The site on this target, an antibiotic biosynthesis monooxygenase from Actinomycetes, posed a problem of mixed chemistry. Its helices presented small and bulky hydrophobic side chains alongside aspartates and arginines, so a binder had to cover a greasy surface while accommodating charges of both signs. All structures and binding effects described here were predicted by computation, and none was measured in a laboratory.

The target sequence was: MKSRPSGDRLDAMSVSGVPPRDSGVVEVARFEVRPGSEDDFAAAYRLVRHELVTTPGCRSVRMTRGVESPSRFVLLVDWDSLEAHTETFRGSDRFTRWRAALSPFFAGDPSVEHVVAIADRPEPAAPGSSA

The starting design, a 76-residue minibinder, was: MEEEIERFVKIFDSLSSEELEEILSNFPEDEKREFERLYNKLKKNGSSGLSEDEQITFIIIAAVALRIALRKRLNQ

In silico complex, binder last:
Amino acid sequence: MKSRPSGDRLDAMSVSGVPPRDSGVVEVARFEVRPGSEDDFAAAYRLVRHELVTTPGCRSVRMTRGVESPSRFVLLVDWDSLEAHTETFRGSDRFTRWRAALSPFFAGDPSVEHVVAIADRPEPAAPGSSA
Amino acid sequence: MEEEIERFVKIFDSLSSEELEEILSNFPEDEKREFERLYNKLKKNGSSGLSEDEQITFIIIAAVALRIALRKRLNQ
Repeated sequence: MKSRPSGDRLDAMSVSGVPPRDSGVVEVARFEVRPGSEDDFAAAYRLVRHELVTTPGCRSVRMTRGVESPSRFVLLVDWDSLEAHTETFRGSDRFTRWRAALSPFFAGDPSVEHVVAIADRPEPAAPGSSA
Repeated sequence: MEEEIERFVKIFDSLSSEELEEILSNFPEDEKREFERLYNKLKKNGSSGLSEDEQITFIIIAAVALRIALRKRLNQ
């Protein structure tokens, strides 16, 4: 079964060209944690981190805590593809256990988005390009 | 796994109904109901009455619940 959910909207600027070899994306998940529960949230994350990091297609996991707003946490996950997150992880019992551990500490619903890196420098012009 | 579940059950059995309800009120309703379902099955049938996934789910929620309970006692 092909795992190509909402990812069809990814990188519309690349649709007409040769697809990139690396379909990796970064998940950016933002958690609002009830004030006073931050250490407990972090401990719960450590309890279930293994469920996330061992998911097929997960390249790396980094949980971060806001400096300006210490009750806000940002999870950054490098995935092989959008589908590794949205189908493999979120469609699994791993996700059920992940949410069960963390949800007691939410002050509001988490927000999730996915991003891809842009080139730090302009891409070379393709051969044969003309003005 | 079975030994860890037995330890949690003993701890939760030692709580009053009011204490357990207060701890579980920190979970969204769906997770609270799932924990109560699993805990009741454990009390009736032991750990063999739960699937492996159900056992893991119980352990995770139990561990979080006890952290909440311990934090409350230390803050009082």

The binder laid its fourth helix across the site, with further contacts from its third helix and the preceding loop. Each variant was made from, and compared with, the best design so far, called the template.

I56R, in the fourth helix, was predicted to enhance affinity over the starting design. The binder's Ile56 had rested against target Arg97, and arginine kept that contact while bringing two positive charges close together. Its long aliphatic stem can stand in for a hydrophobic side chain, but the contacts did not explain the gain. This variant became the template.

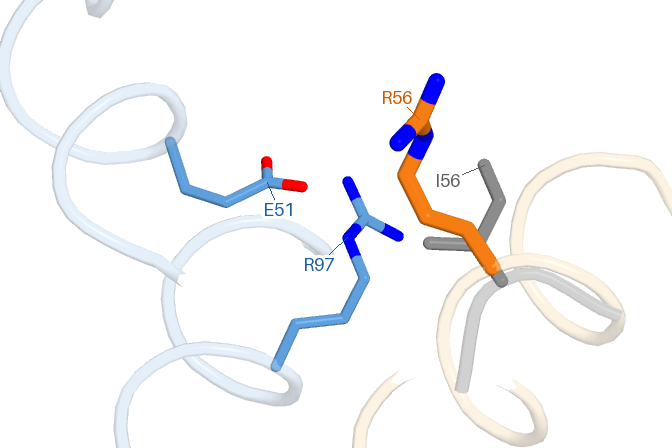
The I56R swap near target Glu51 and Arg97, with the old side chain in gray, the new one in orange and target residues in blue. Each close-up shows one of several predicted models, with close polar atoms joined by dashes; some don't hold up in repeat predictions, and the text doesn't count them.

Modelled binding for D53H/I68F was weaker than for the template, which was kept. The binder's Asp53 had formed a salt bridge with target Arg97 while lying against the like-charged Asp93. Histidine hydrogen-bonded to that arginine and touched target Asp93 and Thr96. Farther along the helix, Phe68 met target Pro104 and Phe105, as isoleucine had. The lost salt bridge or the bulk of either new ring could have been responsible.

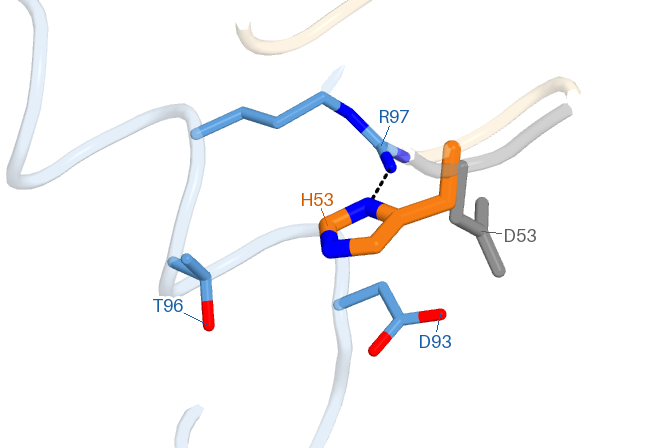
The D53H swap beside target Asp93, Thr96 and Arg97.

The computed effect of E31I/D53N on affinity was strongly beneficial. In the binder's third helix, Ile31 stayed against target Ala100 but gave up the salt bridge to target Arg99, which binder Asp30 took over. The binder's Asn53 lay against target Asp93 without repulsion and hydrogen-bonded to Arg97, including a backbone contact. A compact neutral amide plausibly suited a spot between opposite charges, as a hydrocarbon suited alanine, though neither swap was tested alone. Both were carried forward.

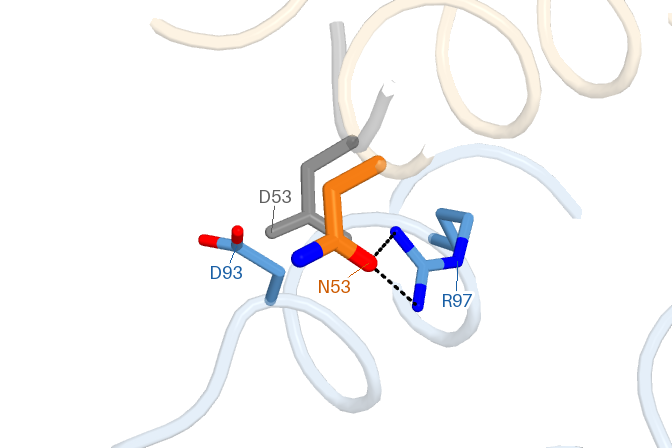
The D53N swap with target Asp93 and Arg97.

In the P28L/V64A variant, the predicted association was far weaker than in the template. Leucine kept the binder loop's contact with target Ser103, though without proline's rigidity. The binder's Val64 had nestled against target Ala101 and Phe105, which alanine scarcely reached, and binder Asn53 lost a hydrogen bond to target Arg97. An underfilled interface, a looser loop or both may have been the cause.

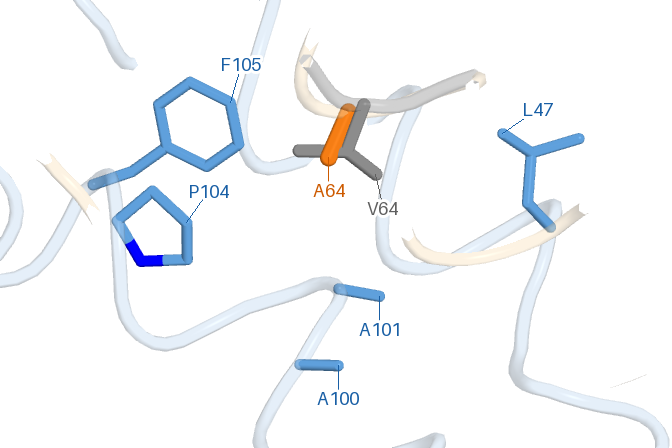
The V64A swap among target Leu47, Ala100, Ala101, Pro104 and Phe105.

V64W/R67K was expected to reduce affinity sharply. Tryptophan added target Ala44 and Leu47 to valine's contacts, but binder Ile60 came away from target Leu47 and Val48, suggesting crowding. The binder's Arg67 had touched target Ala43 and formed a salt bridge with Asp40, whereas lysine found no lasting partner. A new salt bridge from binder Arg56 to target Glu51 evidently did not compensate.

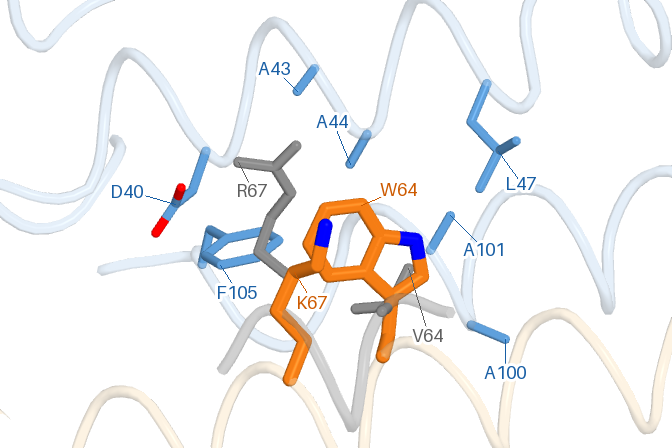
The V64W/R67K swaps facing target residues that include Asp40, Ala43, Leu47 and Phe105.

Computed binding strength for F27L/R67E fell far below the template's. In the binder loop, leucine still met target Pro104 as phenylalanine had. Glutamate, however, replaced the salt bridge to target Asp40 with two neighboring negative charges. That repulsion seemed the likelier cause, although the smaller loop residue may have contributed.

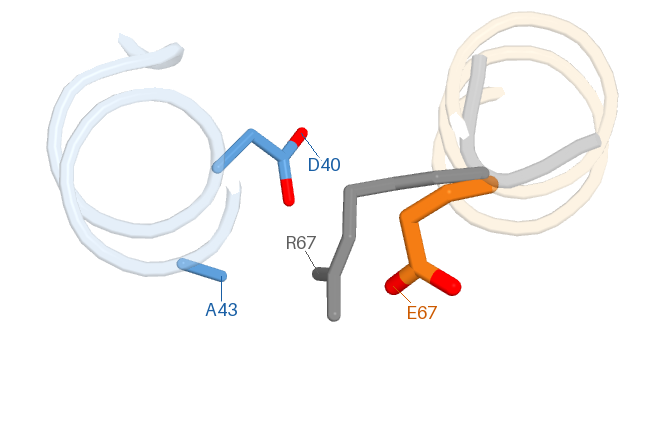
The R67E swap opposite target Asp40 and Ala43.

From N26P, no appreciable effect on affinity was expected. The binder's Asn26, in the loop, had only grazed target Pro104, and proline settled against it, ring to ring. The extra nonpolar contact apparently counted for little, and the template stayed as it was.

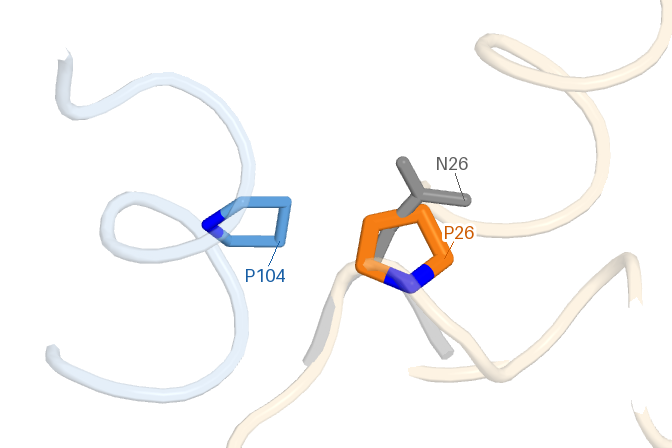
The N26P swap next to target Pro104.

With P28Y/T57Y/R71Y, the modelled hold on the target was much weaker. The binder's Pro28, Thr57 and Arg71 had engaged target Ser103, Arg97 and Asp40, respectively. Now the binder sat differently, with its Tyr28 on target His50, its Tyr57 brushing target Leu47 and its Tyr71 on target Ala100. The original arrangement perhaps could not absorb three large rings and the loss of a salt bridge.

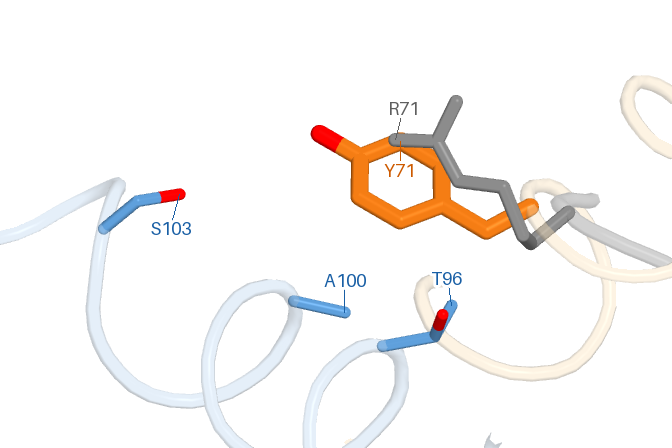
The R71Y swap near target Thr96, Ala100 and Ser103, with the old binder laid onto the new pose.

I60R was predicted to lower affinity greatly. From the middle of the fourth helix, binder Ile60 had touched target Leu47, Val48, Arg97 and Ala101, and arginine retained only Val48 and Arg97. Elsewhere, binder Ile61 left target Ala100, binder Val64 left target Phe105, and binder Asn53 lost a hydrogen bond. A long, charged side chain probably fitted this largely hydrophobic patch badly enough to disturb its neighbors.

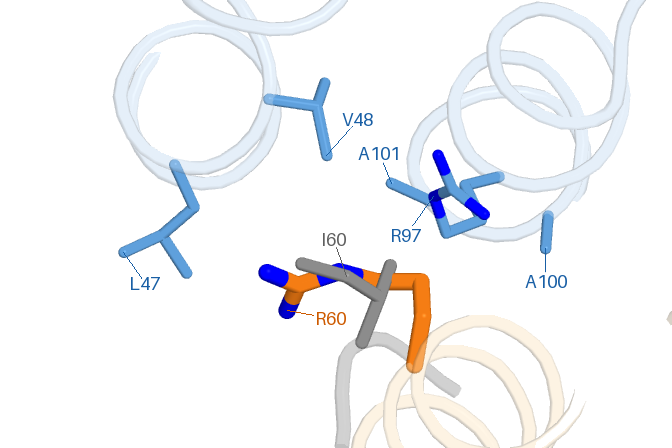
The I60R swap amid target Leu47, Val48, Arg97, Ala100 and Ala101.

Predicted binding for R71K was about level with the template, so the swap was not adopted. Near the end of the binder's fourth helix, lysine preserved arginine's salt bridge to target Asp40, lay against that residue and added a hydrogen bond to the backbone of target Gly36. Positive charge seemed to matter more here than which side chain supplied it.

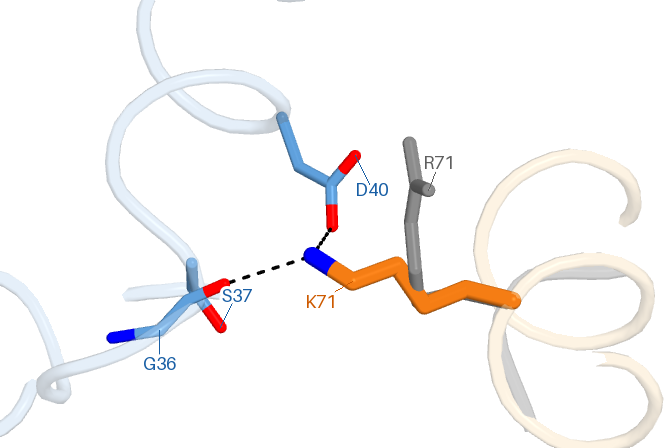
The R71K swap with target Gly36, Ser37 and Asp40.

The expected effect of P28K/I60S/R71N on affinity was severely detrimental. The binder's Lys28 only skimmed target Arg99 and Ser103, and its small, polar Ser60 hardly reached target Val48 and Arg97. Its Asn71 offered target Asp40 a hydrogen bond in place of a salt bridge. Three parts of the interface thinned at once, so the loss could not be assigned to one.

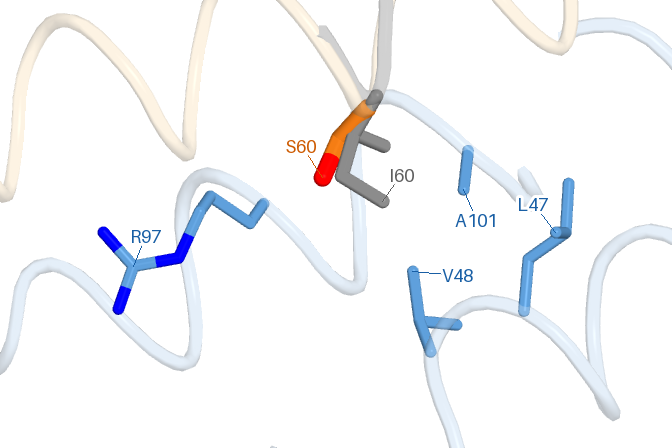
The I60S swap facing target Leu47, Val48, Arg97 and Ala101.

In D30S/I31Q/I60Y, the computed interaction was far weaker than in the template. The binder's Ser30 lost the salt bridge to target Arg99, while its Gln31 put a polar group by target Ala100. Tyrosine kept most of isoleucine's partners but left target Ala101 and hydrogen-bonded to Glu51, and binder Arg56 traded target Arg97 for a salt bridge with that same glutamate. These new polar contacts apparently could not repay the lost ion pair and altered packing.

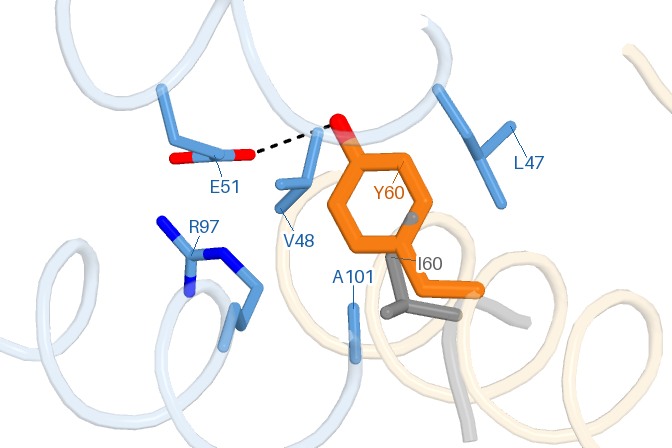
The I60Y swap among target Leu47, Val48, Glu51, Arg97 and Ala101.

F27M/I60M/R71Y was predicted to cut affinity steeply. The binder could not be placed reliably, leaving no new contacts to interpret. Flexible methionines had replaced the side chains facing target Pro104 and the patch around Val48, and tyrosine had removed a charge paired with target Asp40. Any of these might have mattered.

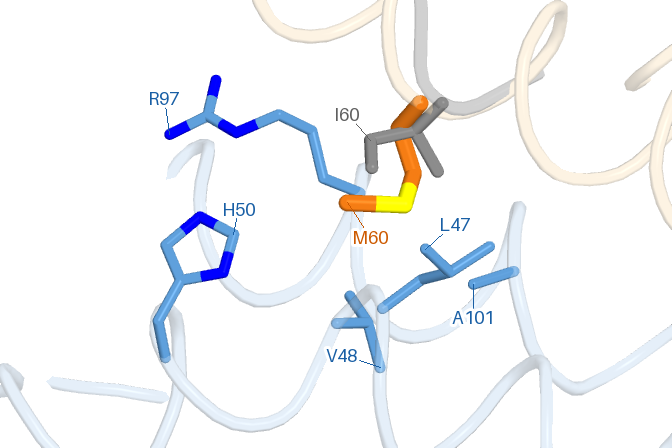
The I60M swap shown with target Leu47, Val48, His50, Arg97 and Ala101.

Modelled binding strength for P28S/I60W was much lower than for the template, and again no trustworthy binding geometry emerged. Serine may have loosened the binder loop beside target Ser103, and tryptophan may have been too large for isoleucine's place, but both ideas rested on general chemistry alone.

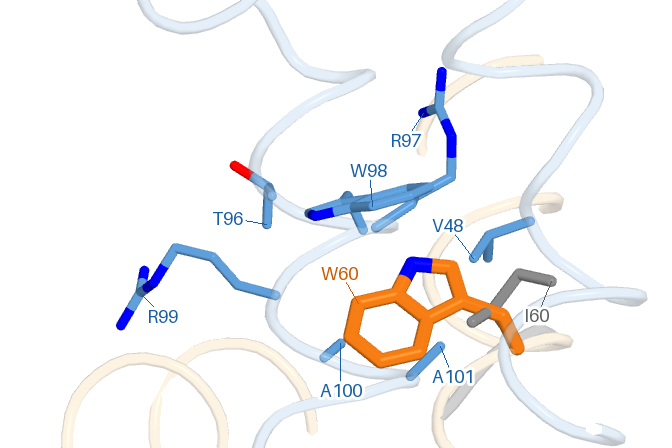
The I60W swap near target Val48, Arg97, Trp98 and Ala101, with the variant laid onto the earlier design's pose.

For F27T/I61M/I68T, the predicted effect on affinity was highly unfavorable. The binder's Met61 kept isoleucine's contact with target Ala100, but its Thr27 barely reached target Pro104, and its Thr68 left Pro104 and only grazed Phe105. Binder Arg67 also lost its packing against target Asp40, while binder Asn26 picked up target Arg34. The two short, polar threonines probably left the target's proline and phenylalanine rings poorly covered.

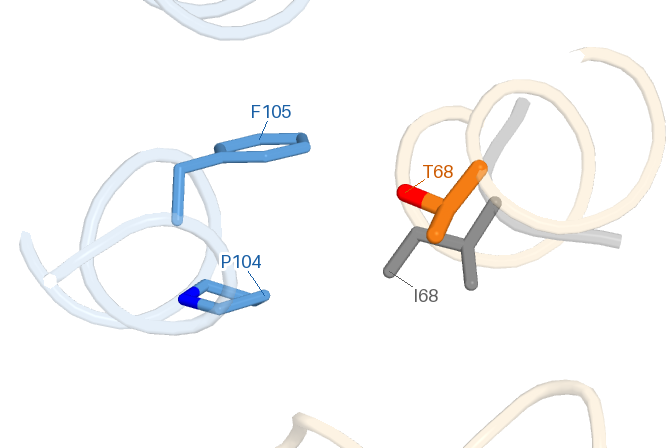
The I68T swap beside target Pro104 and Phe105.

In the P28R variant, the expected grip on the target was weaker than the template's. Proline's contact with target Ser103 disappeared, the new arginine came near target Arg99, and binder Ile60 slipped off target Leu47. Charge repulsion and the loss of proline's backbone constraint were both plausible reasons.

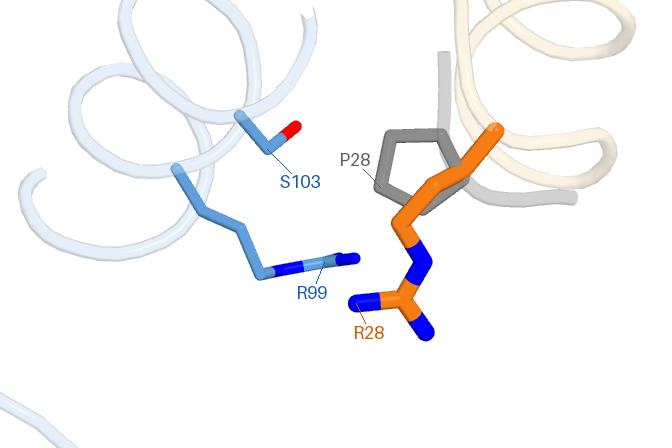
The P28R swap near target Arg99 and Ser103.

N26P/F35G/I60V was predicted to enhance affinity, and all three swaps were kept. The binder's Pro26 again settled on target Pro104, while its position 35, in the third helix, made no consistent target contact as either phenylalanine or glycine. Binder Val60 retained target Val48, Arg97 and Ala101 and exchanged Leu47 for Ala100, which binder Ile61 released. Since N26P alone had been neutral, the gain may have come from valine's compact fit, an indirect effect of glycine or the combination.

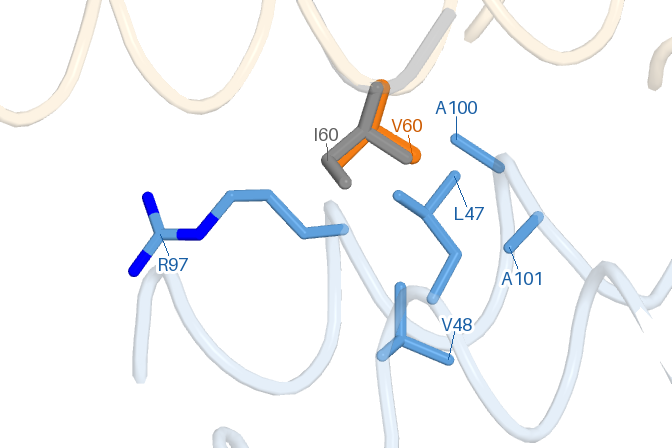
The I60V swap amid target Leu47, Val48, Arg97, Ala100 and Ala101.

That variant was the best overall, carrying N26P/E31I/F35G/D53N/I56R/I60V. Its interface was modelled with confidence, and it was predicted to bind far better than the starting design.

Its sequence was: MEEEIERFVKIFDSLSSEELEEILSPFPEDIKREGERLYNKLKKNGSSGLSENEQRTFIVIAAVALRIALRKRLNQ

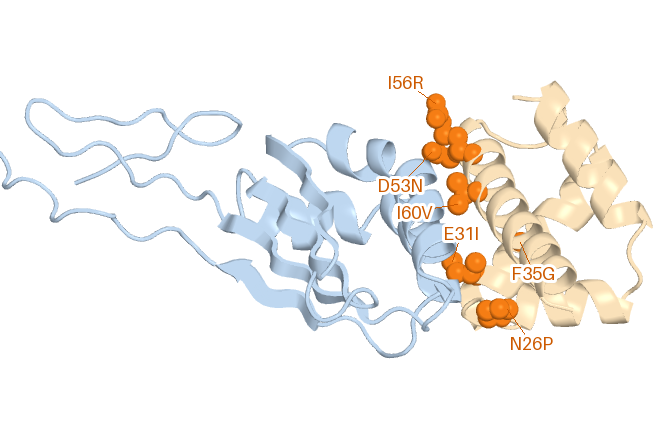
The final complex, with the target in pale blue, the binder in pale orange and side chains that differ from the start as orange spheres.

Taken together, the predictions favored a hydrophobic center built from modest, branched side chains: valine or isoleucine at binder position 60, over target Val48 and Ala101, and valine at binder position 64, against target Ala101 and Phe105. Beside these, the binder's Phe27, Pro28 and Ile68 covered the target from Ser103 to Phe105, and its Ile31 met target Ala100. Around that center, the preferred binder offered Arg67 and either arginine or lysine at 71 to target Asp40, Asp30 to target Arg99, and a neutral Asn53 to target Asp93 and Arg97. Arginine was also preferred to isoleucine at binder position 56, for no evident reason.

The predictions argued most directly against arginine at binder positions 28 and 60. Less directly, because those swaps came in groups, they disfavored aromatic residues, methionine or serine at 60, alanine or tryptophan at 64, threonine at 27 and 68, replacement of Arg67, and loss of the positive charge at 71.